# Side-chain requirements of a minibinder against a hemerythrin-like protein

The target was a hemerythrin-like domain-containing protein from unclassified Candidatus Riflebacteria. Its largely helical site combined hydrophobic residues (Leu69, Ile78, Leu82) with polar and charged ones (Glu75, Ser79, Gln85, Lys86).

Target sequence, possibly a single domain: MKVVENNYVLALSKEHKLILETLGELDSILKLSASDEMISQLKNIIEPFLAKLIRHQEFEEEVIFKSALEAMPSERIISIVLRLQKDHGVFLTSIEAILSNILYLTESDNLRQSVKMGLSHILNLIKKHSIIEVKELFPLITSNSRCRQLIEQYAKRHTN

Starting minibinder sequence: MFRRFHEFNGFRMSSPAVAYFLDRAMEVFDMLVRHFPDRDAASGSSSDSSSRLEALFRVAEKRMEEALDEDDDDD

The predicted pose of the binder on its target:
């Protein structure tokens, strides 16, 4: 039996990969010696990354989760969506906290270590989050024709 | 009288992540209500639809409570 692929789900999977690559790049930069150049590099990466993360999560919330709940209301879908919504809140607020601390890295070794630990923690959580979406949620939404139709409908509203 | 949940643990003051989550989770309850639009029509004969909606609400409430209690996802 063939599974119908969904272009939005494929795009989200690619976005998860890019998000993880960006966090890996940030982690690598944080292993370097603190300097004005390192801080500038981190800021230049984190600001556009945060904008992309916000848009990625808004699409999942407004299109993907909404469509899944409407098409397939079940204990499993509710549990998955609520778990993923918690994760989104954690990611957004944690990255914002890192960004607001990044300008002070050269003032304190403790602050630098705190940013490194926070970034490493968030990378782990995003990996676990991506696994849940790819292995548990996306197969369910791509196998349900009503869910695919709702995704198309909500996606058009989201981009307009 | 129940002790009020700490505003330190509340959404507006101590944890922006908790506030974000609860705003999104309330939409799950809204979707469940809208998704069972025949609730009034089932008042006389269709107890299965009402039982299913109540079971889904209980799951959503339980998962929301569990998410709020899980401050350490550092497994």
């Amino acid at each position: 039996m063939k599974v119908v692929e969904n272009n939005y789900v494929l795009a989200l999977s690619k976005e998860h990969k890019l998000i993880l690559e960006t966090l890996g790049e940030l982690d690598s930069i944080l292993k370097l010696s603190a300097s004005d150049e390192m801080i500038s590099q981190l800021k230049n990466i984190i600001e556009p990354f945060l904008a992309k993360l916000i848009r990625h999560q808004e699409f999942e919330e407004e299109v993907i989760f909404k469509s899944a709940l409407e098409a397939m209301p079940s204990e499993r879908i509710i549990s998955i969506v609520l778990r993923l919504q918690k994760d989104h809140g954690v990611f957004l607020t944690s990255i914002e906290a890192i960004l607001s601390n990044i300008l002070y890295l050269t003032e304190s070794d403790n602050l630098r270590q705190s940013v490194k630990m926070g970034l490493s923690h968030i990378l782990n959580l995003i990996k676990k989050h991506s696994i849940i979406e790819v292995k548990e949620l996306f197969p369910l939404i791509t196998s349900n024709s009503r869910c695919r139709q709702l995704i198309e409908q909500y996606a058009k509203r989201h981009t307009n | 009288m129940f002790r009020r949940f700490h505003e330190f643990n509340g959404f507006r003051m101590s944890s922006p992540a908790v506030a974000y989550f609860l705003d999104r989770a309330m939409e799950v309850f809204d979707m469940l209500v809208r998704h069972f639009p025949d609730r009034d029509a089932a008042s006389g004969s269709s107890s299965d639809s009402s039982s299913r909606l109540e079971a889904l609400f209980r799951v959503a409430e339980k998962r929301m409570e569990e998410a709020l209690d899980e401050d350490d996802d550092d497994d």

The 75-residue binder initially engaged the site mainly through helices 2 and 3. All structures were computed, and the effect of each mutation was inferred from a model's assessment of the predicted interface rather than measured.

## The binding face of helices 2 and 3

The first candidate combined Y20S and H35K and ranked far lower than the starting design. Binder Tyr20 had rested against target His88, Gly89 and Leu92, and binder His35 against target Glu70. Losing the aromatic ring was a plausible cause, but the model could not place this candidate reliably, and the mutations were not separated.

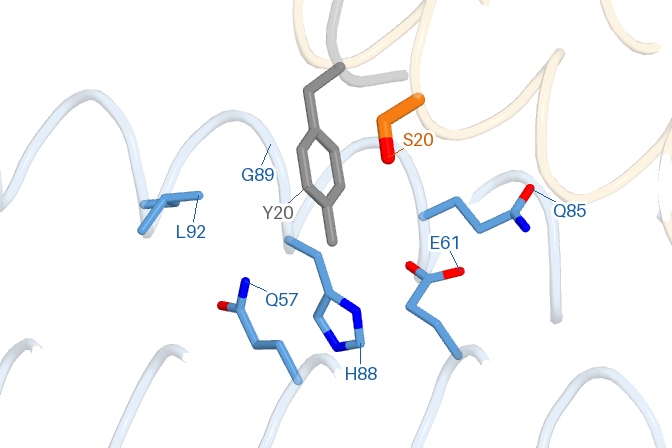
Y20S laid onto the earlier pose near target His88, Gly89 and Leu92, with the old side chain gray, the new one orange and target residues blue. Dashes in these pictures mark polar contacts in a single prediction; the description keeps to bonds found in a majority of the models.

V59H with D71A ranked higher, and both mutations were carried forward. Valine had touched only target Glu75, whereas histidine also reached Ile78 and hydrogen-bonded to Ser79 and the Glu75 backbone. Position 71 had no stable contact, so the histidine probably explained the gain, which came despite a lost salt bridge between binder Asp73 and target Lys86.

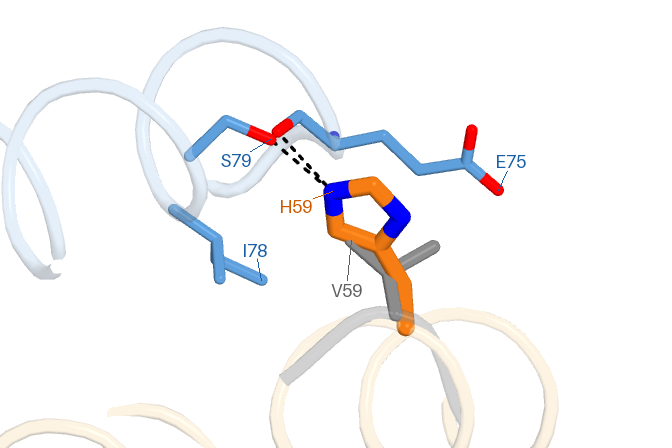
V59H beside target Glu75, Ile78 and Ser79.

V28T and A55R together were expected to reduce affinity. Binder Val28 had lain against target Leu69, Ile78 and Leu82; threonine lost Ile78 and gained a hydrogen bond to Gln85. Position 55 only grazed target Glu75 in either form. A hydroxyl may have been a poor exchange for a methyl group on this hydrophobic patch.

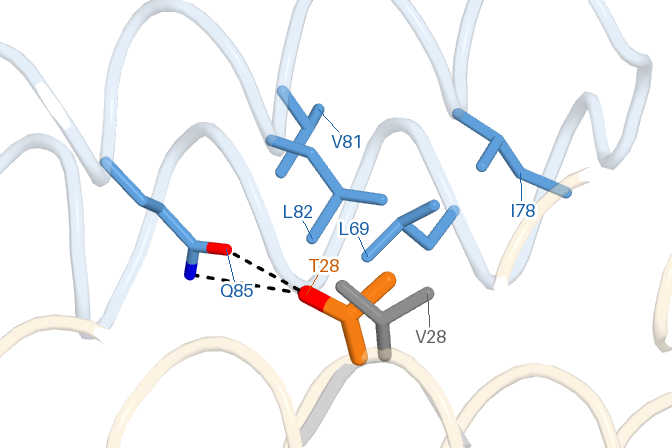
V28T among target Leu69, Ile78, Leu82 and Gln85.

The pair P16K and L32K was strongly disfavored by the calculation, which found no dependable binding geometry. Binder Pro16 had contacted target Thr93, and binder Leu32 had covered target Ile78. Burying a charge beside isoleucine would be costly, although either lysine could have been responsible.

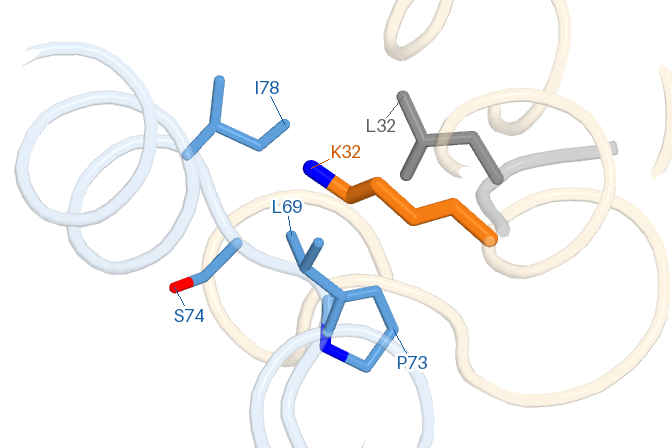
L32K laid onto the earlier pose near target Leu69, Pro73 and Ile78.

H35F alone made the design far less likely to bind, by the model, and left its placement uncertain. In the running best, binder His35 only brushed target Glu70. Phenylalanine cannot hydrogen-bond to a carboxylate, but so marginal a contact did not explain the size of the loss.

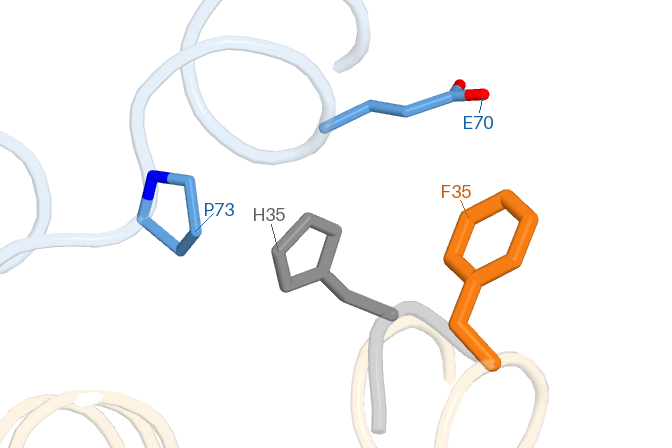
H35F laid onto the earlier pose beside target Glu70 and Pro73.

## Around target Leu82 and Lys86

R63V was expected to enhance affinity and entered the running best. Arginine had by then made only glancing contact with target Ser79 and Leu82, whereas valine packed against both. A compact nonpolar side chain apparently suited this surface, even though binder Arg24 lost its backbone hydrogen bond to target Gln85.

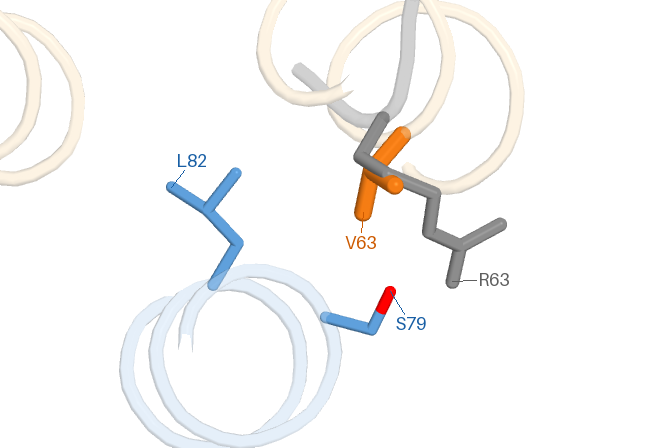
R63V beside target Ser79 and Leu82.

With F21G, the design ranked far lower and could not be positioned with confidence. Binder Phe21 had spanned target Leu82, Gln85 and Lys86. Glycine removed that packing surface and may also have destabilized helix 2.

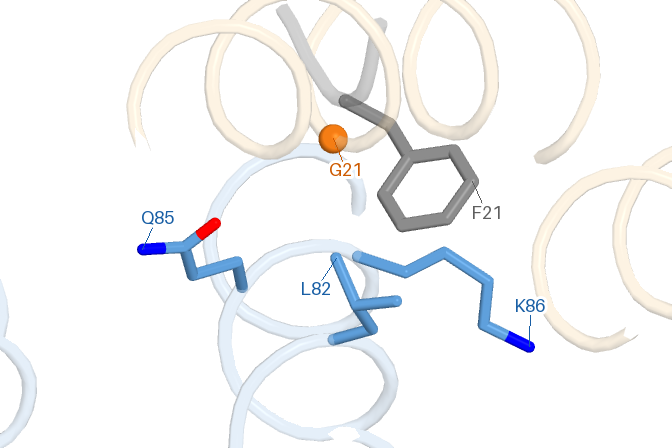
F21G opposite target Leu82, Gln85 and Lys86.

L56F with A67G was predicted to be harmless, but brought no gain and was not retained. Binder Leu56 had contacted target Pro73, Ser74, Glu75 and Ile78, while phenylalanine met Ile78 and Leu82. Glycine gave up alanine's contact with target Lys86. New contacts elsewhere, including binder Phe36 with target Glu70, may have offset the losses.

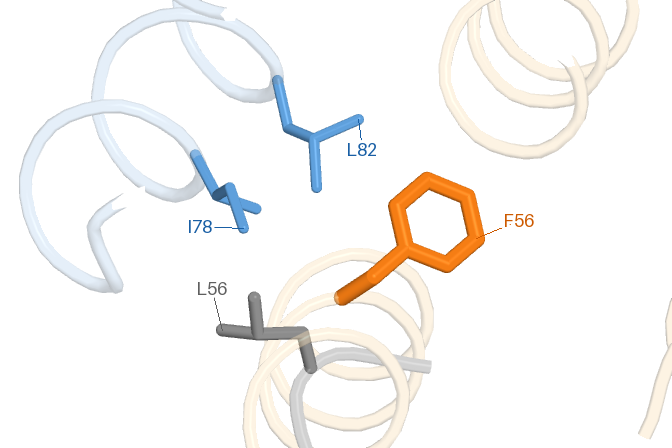
L56F near target Ile78 and Leu82, with the old binder laid onto the new pose.

The candidate carrying M31I and A67Y was favored by the calculation and became the running best. Isoleucine kept methionine's contacts with target Lys66 and Leu69, while tyrosine reached beyond Lys86 to Leu82 and Arg83. The pose shifted, bringing binder Phe11 onto target His121 and restoring the bond from binder Arg24 to target Gln85. The ring's broader coverage offered one explanation, though neither mutation was tested alone.

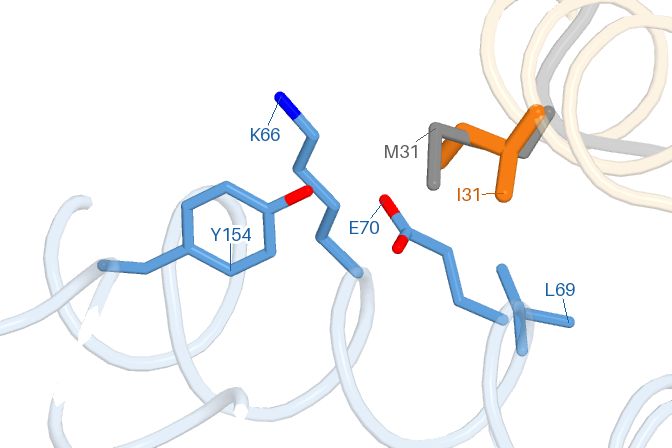
M31I beside target Lys66, Leu69 and Glu70.

## Helix 2 and its flanking loops

A17I was predicted to be harmful. Alanine had contacted target Thr93, and isoleucine added Val90, but binder Phe11 and Met13 lost their respective contacts with target His121 and Lys86. The extra bulk may have held the neighboring binder loop away.

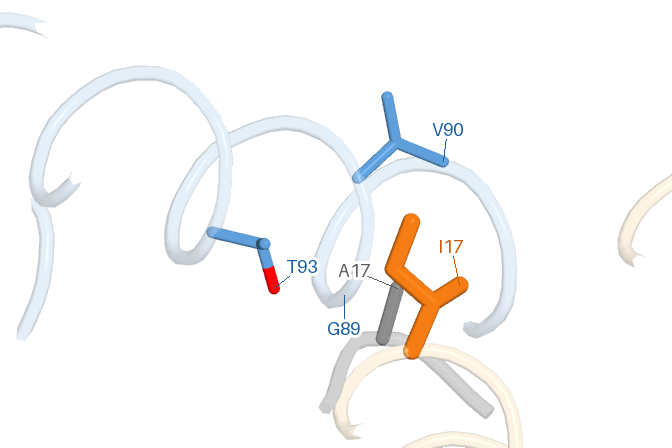
A17I beside target Gly89, Val90 and Thr93.

F2T with V28S ranked lower. Binder position 2 had no persistent contact, while position 28 traded packing on target Leu69 for a hydrogen bond to Gln85. As with threonine, the polar bond seemed not to repay the lost hydrophobic contact.

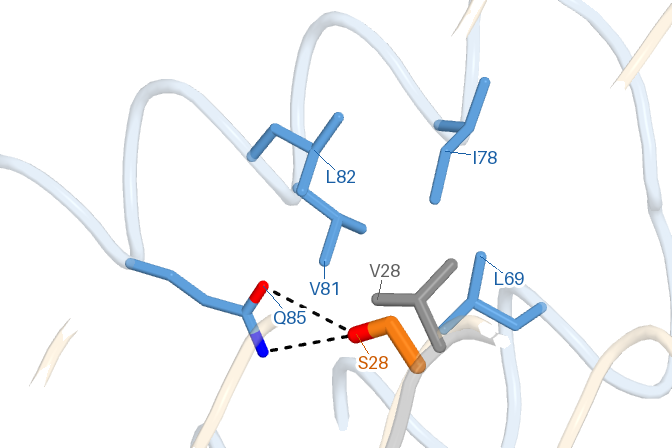
V28S among target Leu69, Ile78, Leu82 and Gln85.

R24K left the ranking essentially unchanged and was not adopted. Lysine reproduced arginine's packing against target Glu61 and Gln85 and the backbone hydrogen bond to Gln85, suggesting that either long, basic side chain could serve. Binder Phe11 lost target His121 without evident cost.

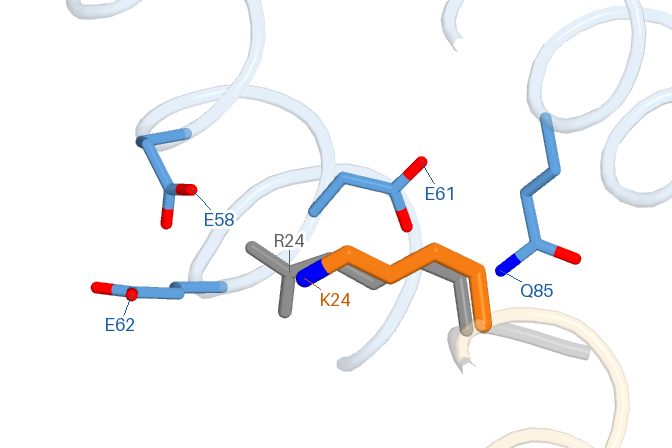
R24K near target Glu58, Glu61, Glu62 and Gln85.

P37D was predicted to be neutral, and the running best stood. Neither residue at this binder loop position steadily touched the target, which probably explained the tolerance, although binder His35 gained a contact with target Pro73.

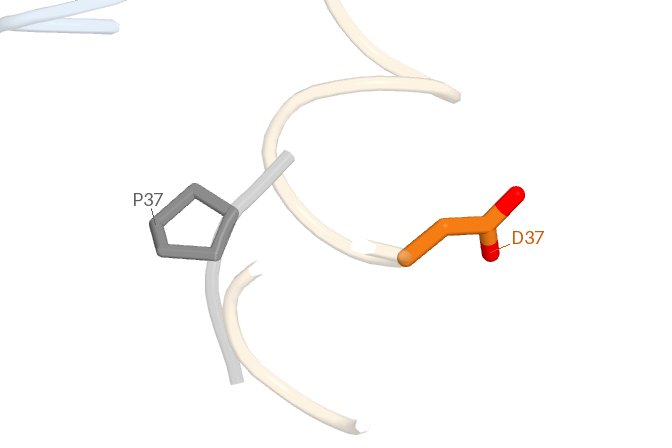
P37D with the old binder laid onto the new pose and no target residue close enough to draw.

Together, A17V and Y20A were expected to reduce affinity sharply. Valine maintained the contact with target Thr93, but alanine lost tyrosine's hold on His88, Gly89 and Leu92. The binder shifted, and its Phe21 left target Leu82. The missing ring was the likelier cause, though added bulk at position 17 may have contributed.

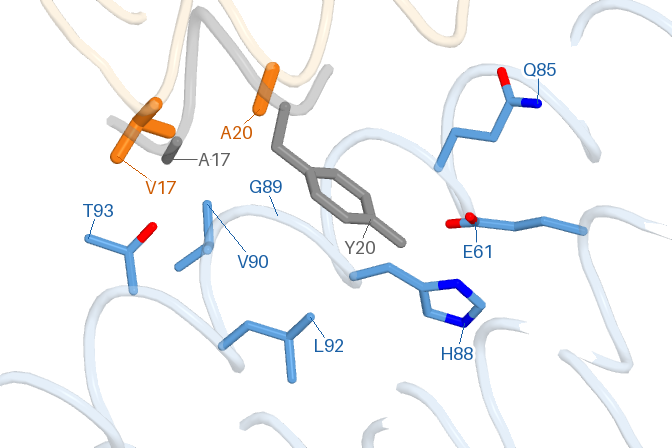
Y20A and A17V near target His88, Gly89, Leu92 and Thr93.

A17I, this time with D38E, was disfavored by the calculation. Isoleucine again added target Val90 while binder Phe11 and Met13 lost the same contacts as before. Binder position 38 had no stable partner and evidently provided no rescue.

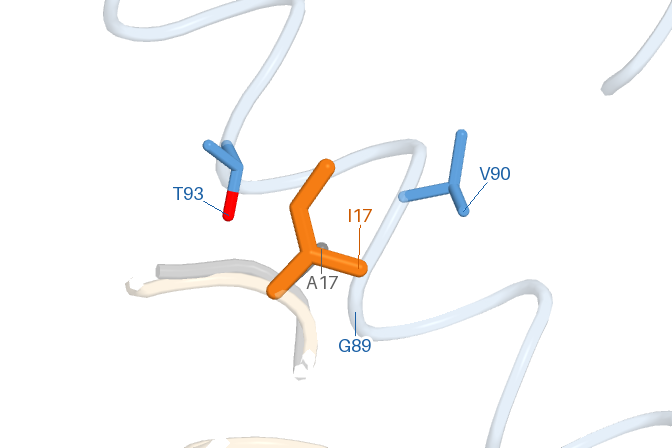
A17I near target Gly89, Val90 and Thr93.

F2L with L32W ranked far lower and yielded no reliable arrangement of the complex. Binder Phe2 had lacked a steady contact, whereas Leu32 had rested on target Ile78. Tryptophan was probably too large for that space.

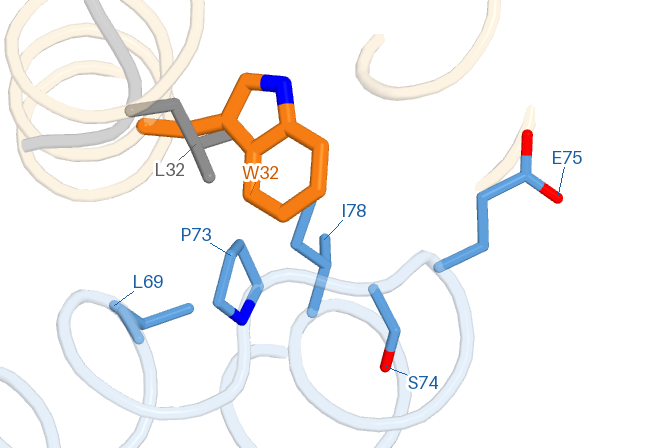
L32W among target Leu69, Pro73 and Ile78.

G10V combined with L32F was less likely to bind, by the model. Binder position 10 lost its faint contact with target Ser94, and position 32 moved from target Ile78 to Leu69 and Pro73. The pose shifted, placing binder Glu27 near the like-charged target Glu62. The ring may have fitted less well than leucine, although replacing a loop glycine could also have mattered.

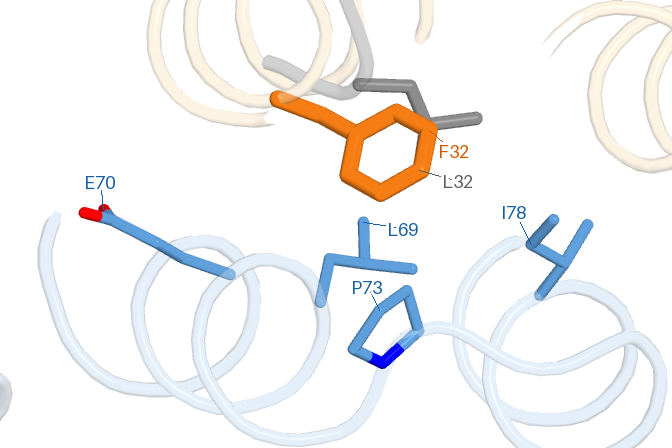
L32F among target Leu69, Glu70, Pro73 and Ile78.

## The interface as a whole

The best design overall carried M31I, V59H, R63V, A67Y and D71A. It ranked far higher than the start, and its interface was confidently predicted.

Final sequence: MFRRFHEFNGFRMSSPAVAYFLDRAMEVFDILVRHFPDRDAASGSSSDSSSRLEALFRHAEKVMEEYLDEADDDD

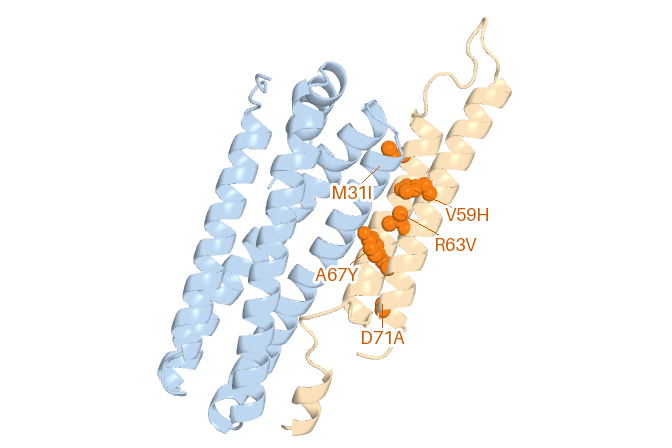
The final complex, with the target pale blue, the binder pale orange and side chains that differ from the start as orange spheres.

On binder helix 2, the predictions favored aromatic rings at positions 20 and 21, covering the target helix from Leu82 to Leu92. They also favored a small residue at 17, arginine or lysine at 24, and aliphatic residues at 28, 31 and 32 over target Leu69 and Ile78. Histidine was preferred at 35, where it finally hydrogen-bonded to target Glu70.

On helix 3, they favored histidine at 59 for hydrogen bonds to target Glu75 and Ser79, valine at 63 against Leu82, and tyrosine at 67 across Leu82, Arg83 and Lys86. Only the valine's benefit was isolated. Binder Phe5, Phe8 and Phe11 extended the modelled interface to target residues including Ile98, Leu111 and Met117, but were never varied.

The calculation disfavored removing the ring at binder position 21, isoleucine at 17 and phenylalanine at 35. On the weaker evidence of paired mutations, it also argued against truncating Tyr20, placing a hydroxyl at 28, and introducing lysine or aromatic bulk at 32.